An antibody Fv against a bacterial DUF1493 family protein

Target sequence: MDIDATVHGLIEKHFWKMDNDTSLSDGDHVVLPEDMNSFLNDYSESLNVYIESFNFRRYFPNTGIWVLPNAILPEYLKTDHHKPEPLTVQMFIESAKAGRWLYD

Starting Fv: VH: EVQLLESGGGVVQPGGSLRLSCAASGFTFSDYAMNWVRQAPGRGLEWVSAIRAVGDKTYYADSVKGRFTISRDNSKNTLYLQMNSLRAEDTAVYYCAKDPGFFGGYYGLGPMDYWGQGTLVTVSS VL: DIVMTQSPLSLPVTPGEPASISCRSSQSVRNFFLPSLADWYLQKPGQSPQLLIYLNFIRASGVPDRFSGSGSGTDFTLKISRVEAEDVGVYYCMQKQNGKATFGQGTRLEIK

Folding the sequences together gives this model.
């Protein structure tokens, strides 16, 4: 199995063609969180990568829901205030080679 | 006031086709994802299909994938369901339903906050 | 796809008494951006479904505070603190994963 080719195939399946240094979380190629969720499940299953340490909100901060005040919302609905950290195709390639998520 | 009015239901033979419409008013239709949900007589609710606000992505239940096509015309505030290769088990009341658009609208496959009154589709020989 | 299993399927209740409806998801797919959350709908006799509770615990507009929801992991609960005659109908839980939605089988609440 060619890991680089498989990761790029999954990227094209769920999104579009990207280079290894392209970020999915910031810049000109930002993807939608729900599409990222579909990709992460397919990536983990297809390449047998343990992604238990993957921190989704590090790369896709919550923009909030505007139906209730932030103070009474549970933590998983609260607005995040940090900038997205870059999440590149290369990070997925390296983690697949290692068999586990490397970036936390 | 949000209103959703389904139409296009009727009686059709197995293997036939129907196109359902849902006319929307009382909100900015193009901001919200939309759903189709069906209910066979005397049975529970079954989600059928969803479409994002822009129309860039569609989702289908496995029971209808390949046979049904959801679409929308944001200039006409109308949601559509093209149903092909109809089967007896497709007999149901079909509802359209609006998504409130949490998390900036693109997460827009949330709950169904407003529902139409439904249109009946009967597939019988 | 997710399977949503409701319990009980039939719920006769004396007016003024509490009621509780459970829903369990099969966890067929992991969601990395939100925990497993459930929404609840009521279909009164002869009517279209209406949203009661979303995101486990948020009451929809106009829903009385005797309705509450909670959830953890794959287990979700709708509670009615004091059942009234107008609460009669079929209650459905629903969950979305990867853009697809699944309803539970429904719980028929009746006054006995």
């Amino acid at each position: 199995m060619d890991i680089d080719a498989t990761v790029h195939g999954l990227i094209e399946k769920h999104f579009w063609k990207m280079d290894n240094d392209t970020s999915l979380s910031d810049g000109d190629h930002v993807v939608l969180p729900e599409d990222m969720n579909s990709f992460l499940n397919d990536y983990s299953e297809s390449l047998n990568v343990y992604i238990e340490s993957f921190n989704f909100r590090r790369y896709f901060p919550n923009t909030g829901i505007w139906v209730l005040p932030n103070a009474i919302l549970p933590e998983y609905l609260k607005t995040d205030h940090h900038k997205p950290e870059p999440l590149t195709v290369q990070m997925f390639i390296e983690s697949a080679k290692a068999g586990r998520w490397l970036y936390d | 006031e949000v209103q959703l009015l389904e139409s296009g239901g009727g009686v059709v033979q197995p293997g036939g086709s129907l196109r359902l419409s849902c006319a929307a008013s009382g909100f900015t239709f193009s901001d919200y994802a939309m759903n189709w949900v069906r209910q066979a007589p005397g049975r529970g609710l079954e989600w059928v299909s969803a479409i994002r606000a822009v129309g860039d992505k569609t989702y289908y239940a496995d029971s209808v994938k390949g046979r049904f096509t959801i679409s929308r015309d944001n200039s006409k505030n109308t949601l559509y369901l093209q149903m092909n290769s109809l089967r007896a088990e497709d007999t149901a009341v079909y509802y359209c339903a609006k998504d409130p658009g949490f998390f900036g609208g693109y997460y827009g496959l949330g709950p169904m906050d407003y529902w139409g009154q439904g249109t009946l589709v009967t597939v019988s020989s | 796809d997710i399977v949503m299993t409701q319990s009980p399927l039939s719920l006769p209740v004396t007016p003024g008494e509490p009621a509780s409806i459970s829903c369990r998801s099969s966890q067929s797919v992991r969601n990395f951006f939100l925990p497993s959350l459930a929404d609840w709908y009521l279909q009164k006799p002869g009517q279209s479904p209406q949203l009661l509770i979303y995101l486990n615990f948020i009451r929809a507009s106009g829903v009385p505070d005797r309705f509450s929801g909670s959830g953890s992991g794959t287990d979700f609960t709708l509670k009615i603190s004091r059942v009234e005659a107008e609460d009669v109908g079929v209650y459905y839980c629903m969950q979305k994963q990867n853009g697809k939605a699944t309803f539970g089988q429904g719980t028929r609440l009746e006054i006995k």

The site comprised the target's helical Pro33–Asn41 stretch, including acidic Glu34 and Asp35, a hydrophobic patch around Ile51 and Phe56, the Phe60–Leu68 loop, and nearby Tyr76 and Leu77. The heavy chain initially met the acids and the loop, while the light chain covered Asn37, the patch and Tyr76. Numbering runs sequentially along each chain, without an antibody numbering scheme.

All structures, and all verdicts on whether binding rose, fell or held, were computed rather than measured. Each round edited the incumbent, the best design up to that point.

1. With light-chain F32L in place, the binder was predicted to bind far worse. In CDR-L1, Phe32 had rested against target Leu40, Ile51 and Phe56, its backbone hydrogen-bonded to Asn37. The variant could not be placed reliably, perhaps because leucine was too small for this patch.

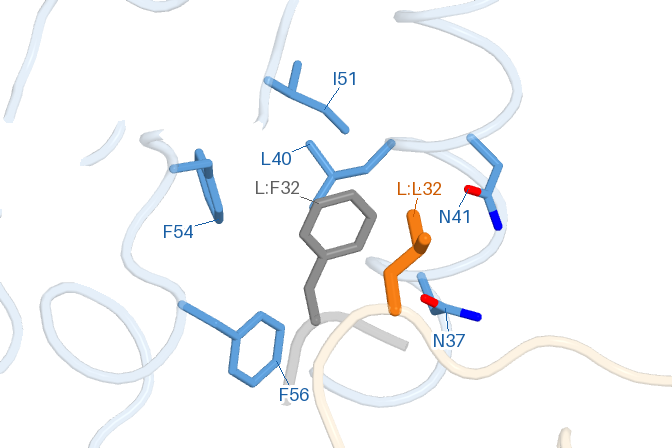
Light-chain F32L near target Leu40, Ile51 and Phe56, with the old side chain gray, the new one orange and target residues blue. Here and below, any dashes link polar atoms that lie close in one sampled model; only those that persist from model to model count as bonds in the text.

2. After heavy-chain R52N + light-chain F33K, a large loss in affinity was expected. Heavy-chain Arg52 (CDR-H2) had formed salt bridges with target Glu34 and Asp35, and light-chain Phe33 had touched target Pro33, Glu34, Asn37 and Phe56. No dependable pose emerged; losing either the charge or the ring could have been responsible.

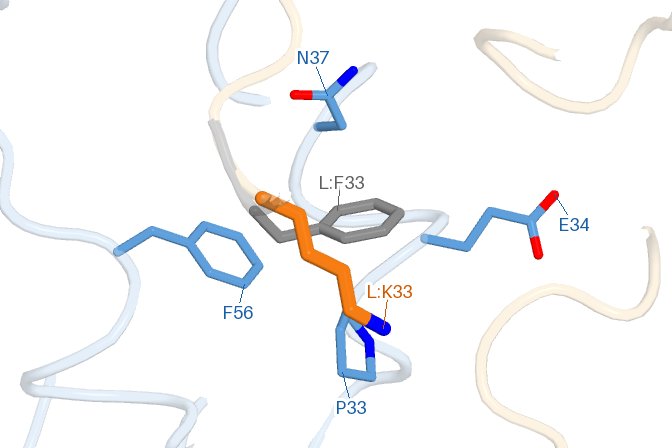
Light-chain F33K near target Pro33, Glu34, Asn37 and Phe56.

3. Calculations indicated that light-chain R30S + F57M disfavored complex formation. Light-chain Arg30 had paired with target Glu52, and light-chain Phe57 (CDR-L2) had lain against target Pro74 and Leu77. Serine lacks the charge and methionine the flat ring, but the new pose was too uncertain to interpret.

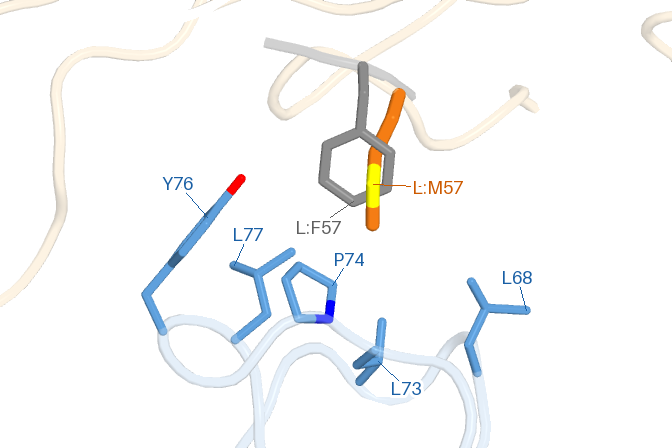
Light-chain F57M near target Pro74, Tyr76 and Leu77.

4. With heavy-chain Y59M + light-chain F32L, predicted binding was far weaker. Methionine could not reproduce the hydrogen bond from heavy-chain Tyr59 to target Glu34, and the pose was again unresolved. F32L alone had done similar damage, so little could be learned about Y59M. The starting design remained the incumbent.

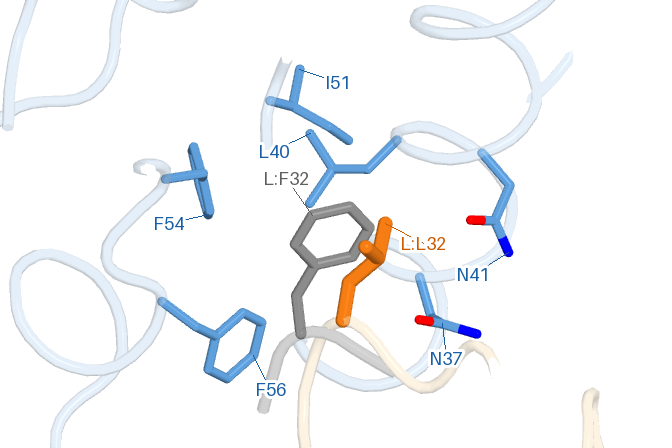
Light-chain F32L near target Leu40, Ile51, Phe54 and Phe56.

5. After heavy-chain Y106R + light-chain F33H, the binder showed a large computed gain in affinity. In CDR-H3, Arg106 met target Pro33, where tyrosine had met Leu32. Light-chain His33 kept target Phe56, exchanged its other contacts for Arg57, and hydrogen-bonded to Asn62, plausibly suiting a partly polar spot. Heavy-chain Tyr107 also gained hydrogen bonds to the target backbone at Phe60 and Pro61. Both edits were carried forward, their shares of the gain unknown.

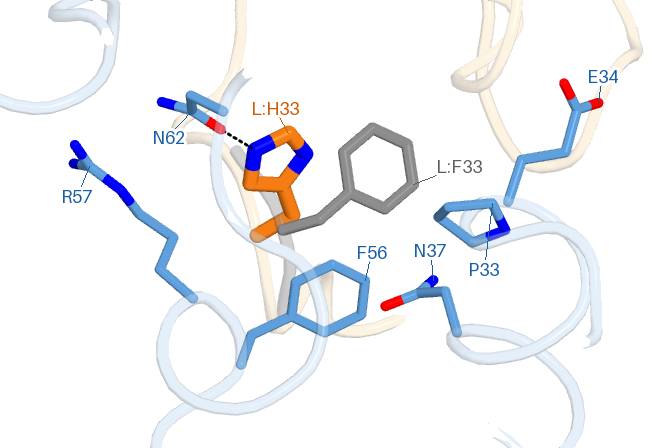
Light-chain F33H near target Phe56, Arg57 and Asn62.

6. Calculations indicated that heavy-chain R106L + Y107E hindered binding. Leu106 had no lasting target contact, while Glu107 lost tyrosine's backbone hydrogen bonds and only grazed target Pro33 and Glu34, where like charges may have repelled. Neighboring CDR-H3 contacts with target Gly64 and Ile65 also disappeared.

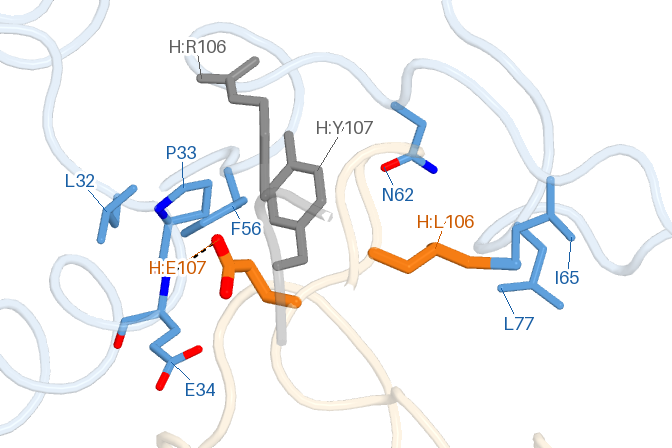
Heavy-chain R106L + Y107E near target Pro33, Glu34 and Asn62.

7. With heavy-chain G55Y in place, the binder was predicted to bind better. Glycine had made no consistent contact, whereas tyrosine reached target Trp16 and hydrogen-bonded to the backbone of Val30. This extension of CDR-H2 apparently outweighed lost CDR-H3 contacts with target Pro33 and Leu77, and the edit was kept.

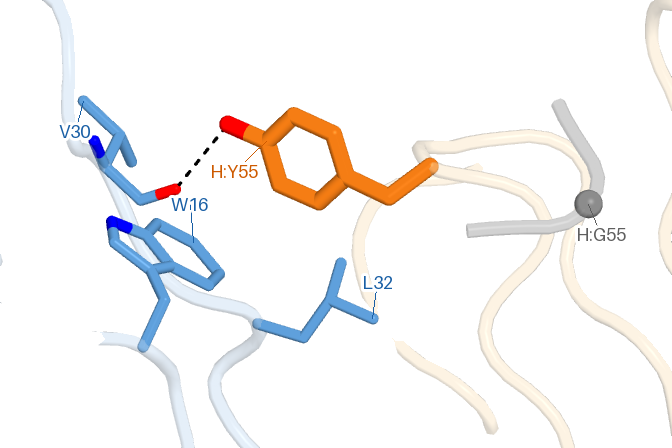
Heavy-chain G55Y near target Trp16, Val30 and Leu32, with the old binder laid onto the new pose.

8. After light-chain H33Y + N98V, expected affinity fell far below the incumbent's. Light-chain Tyr33 lay against target Glu34, Asn37 and Phe56, much like the original phenylalanine, without histidine's bond to Asn62. In CDR-L3, valine could not replace Asn98's hydrogen bond to target Asn37. Either polar loss might have mattered.

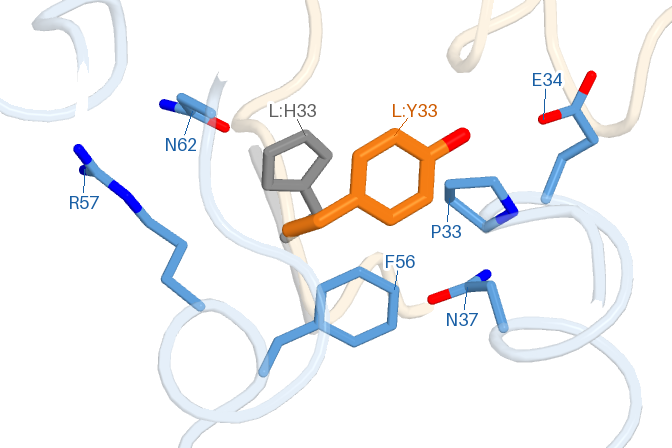
Light-chain H33Y near target Asn37, Phe56 and Asn62.

9. Calculations indicated that light-chain N31K strongly disfavored the complex. Both asparagine and lysine merely brushed target Asn37, so the contacts did not explain the result. An effect on the shape of CDR-L1 was one possibility.

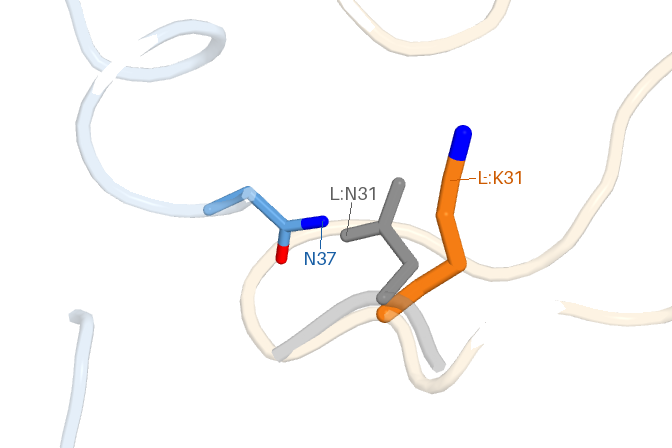
Light-chain N31K near target Asn37.

10. With heavy-chain G101P + light-chain Q97L, predicted binding improved. Heavy-chain Pro101 only skimmed target Trp66, and light-chain Leu97, like glutamine before it, hardly met target Asn37. Around them, heavy-chain Phe102 gained target Trp66 and Val67, and heavy-chain Arg106 gained Pro61, while heavy-chain Phe103 released target Asn62, Thr63 and Gly64. Proline may have stiffened CDR-H3 favorably, but neither edit was tested alone. Both joined the incumbent.

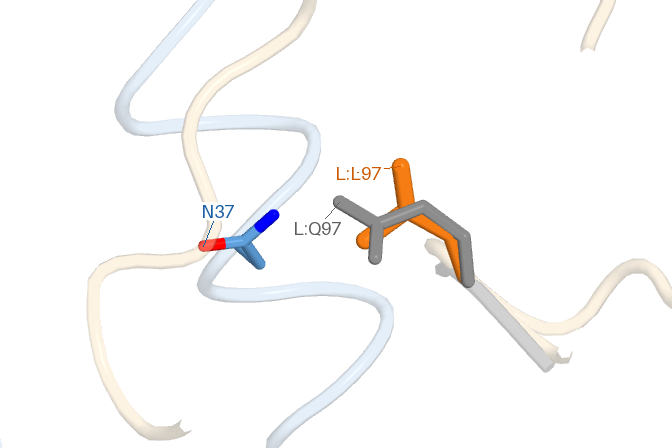
Light-chain Q97L near target Asn37.

11. After heavy-chain F103Y, a loss in affinity was expected. Phenylalanine had touched only target Ile65; tyrosine spread across Asn62 to Ile65, with backbone hydrogen bonds to Thr63 and Gly64. However, heavy-chain Phe102, Arg106 and Tyr107 lost their links to target Trp66, Pro61 and Gly64, respectively. One residue's extra contacts seemingly came at its neighbors' expense.

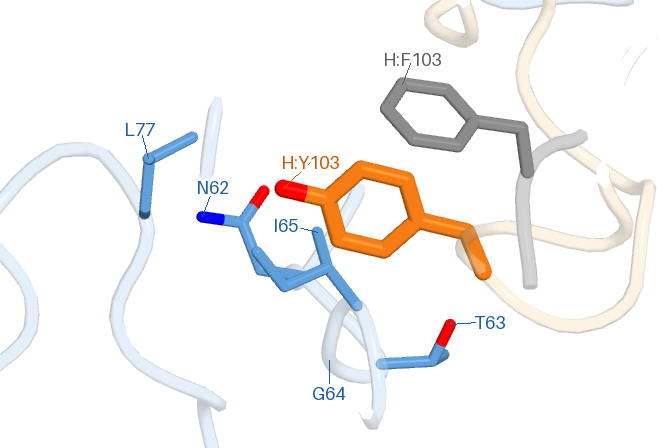
Heavy-chain F103Y near target Asn62, Thr63, Gly64 and Ile65, with the old binder laid onto the new pose.

12. Calculations indicated that heavy-chain R52N + light-chain F32W greatly disfavored complex formation. Heavy-chain Asn52 forfeited the salt bridge to target Glu34. Light-chain Trp32 gained target Glu52 and a hydrogen bond to Asn41 but lost Phe56, suggesting that the larger ring sat differently. Heavy-chain Tyr55 also left target Trp16. The blame could not be divided between the edits.

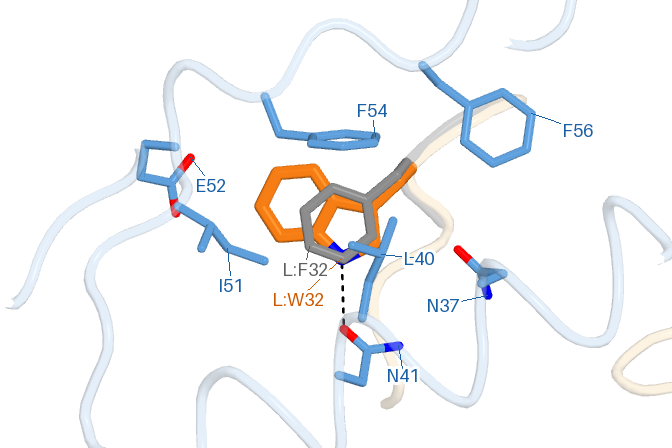
Light-chain F32W near target Asn41, Glu52, Phe54 and Phe56.

13. With heavy-chain Y59R + Y107L in place, modelled binding was far worse. Arg59 replaced tyrosine's packing and hydrogen bond with a salt bridge to target Asp35. Heavy-chain Tyr107 had by then spanned target Asn62 to Ile65 and Leu77, hydrogen-bonding to the Gly64 and Leu77 backbones; leucine only grazed Glu34. The new charge pairing probably could not offset so broad a loss.

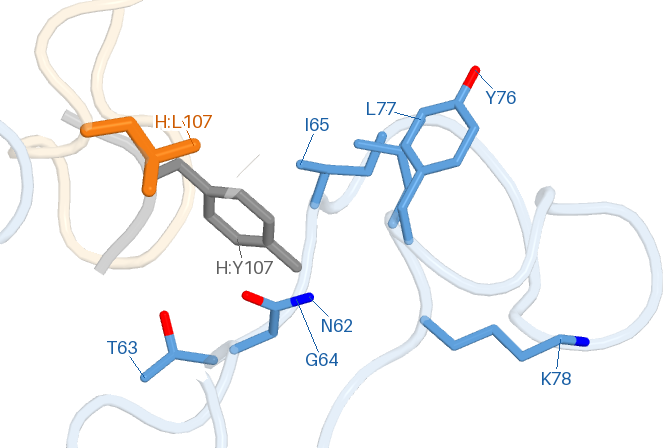
Heavy-chain Y107L near target Asn62, Gly64, Ile65 and Leu77.

14. After heavy-chain F102D + light-chain N31Q, computed affinity dropped. Heavy-chain Asp102 touched target Ile65 and hydrogen-bonded to Trp66 but lost Val67, and a charge likely suited this nonpolar stretch poorly. Light-chain Gln31 remained marginal at target Asn37, yet light-chain His33 lost target Arg57 and Asn62, so either edit could have contributed.

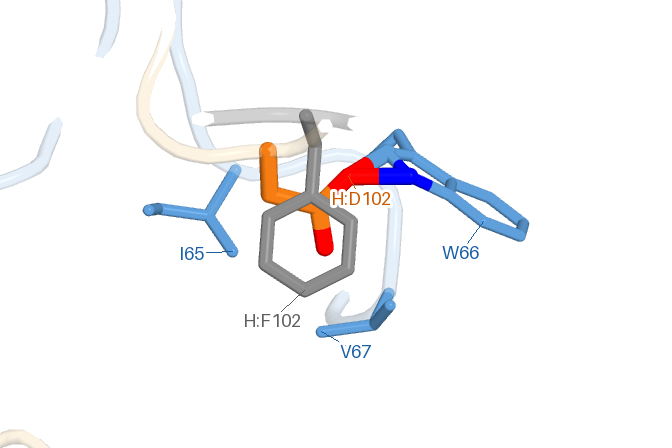
Heavy-chain F102D near target Ile65, Trp66 and Val67.

15. Calculations indicated that light-chain H33F + L34F strongly hindered binding. Light-chain Phe33 resumed its original contacts, giving up target Arg57 and the Asn62 hydrogen bond. Light-chain Phe34 scarcely touched target Tyr76, against which leucine had nestled. CDR-H3 contacts also thinned, suggesting that the bulkier pair disturbed the adjoining loop.

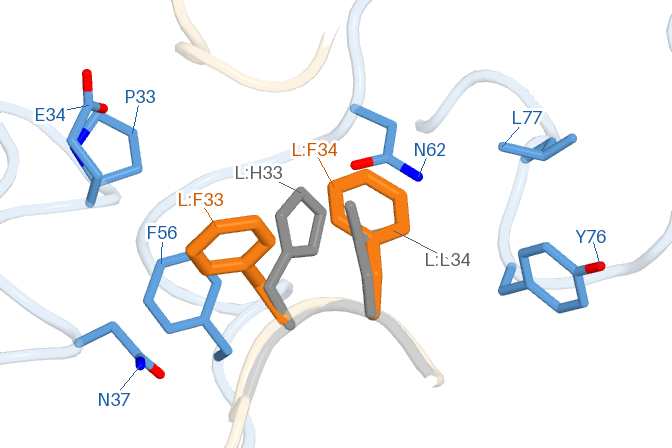
Light-chain H33F + L34F near target Phe56, Asn62 and Tyr76.

The best design came from round 10 and carried heavy-chain G55Y + G101P + Y106R and light-chain F33H + Q97L. It was predicted to bind far better than the start, with a confidently modelled interface.

Final Fv: VH: EVQLLESGGGVVQPGGSLRLSCAASGFTFSDYAMNWVRQAPGRGLEWVSAIRAVYDKTYYADSVKGRFTISRDNSKNTLYLQMNSLRAEDTAVYYCAKDPPFFGGRYGLGPMDYWGQGTLVTVSS VL: DIVMTQSPLSLPVTPGEPASISCRSSQSVRNFHLPSLADWYLQKPGQSPQLLIYLNFIRASGVPDRFSGSGSGTDFTLKISRVEAEDVGVYYCMQKLNGKATFGQGTRLEIK

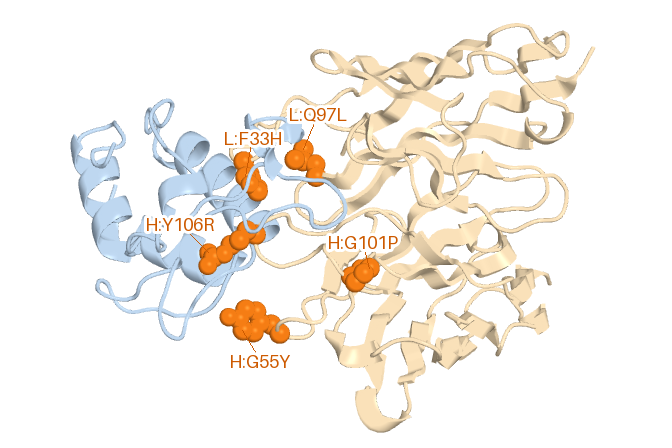
The final complex, with the target pale blue, the binder pale orange and side chains that differ from the start as orange spheres.

For this target, the predictions favored light-chain Phe32 on the Leu40–Ile51–Phe56 patch and heavy-chain Tyr55 reaching target Trp16 and Val30. Along the target's Phe60–Val67 loop, they favored heavy-chain Pro101, Phe102, Phe103, Arg106 and Tyr107, with light-chain His33 offering a small polar ring to target Asn62. They also favored keeping heavy-chain Arg52 and Tyr59 at the target's acidic pair and light-chain Asn98 at target Asn37. Many of these preferences rested on paired edits and were therefore tentative.

The clearest things to avoid were leucine at light-chain 32, lysine at light-chain 31 and tyrosine at heavy-chain 103, each unfavorable alone. Combinations that replaced light-chain His33 with a larger ring, or stripped the ring from heavy-chain 102 or 107, were also predicted to weaken binding.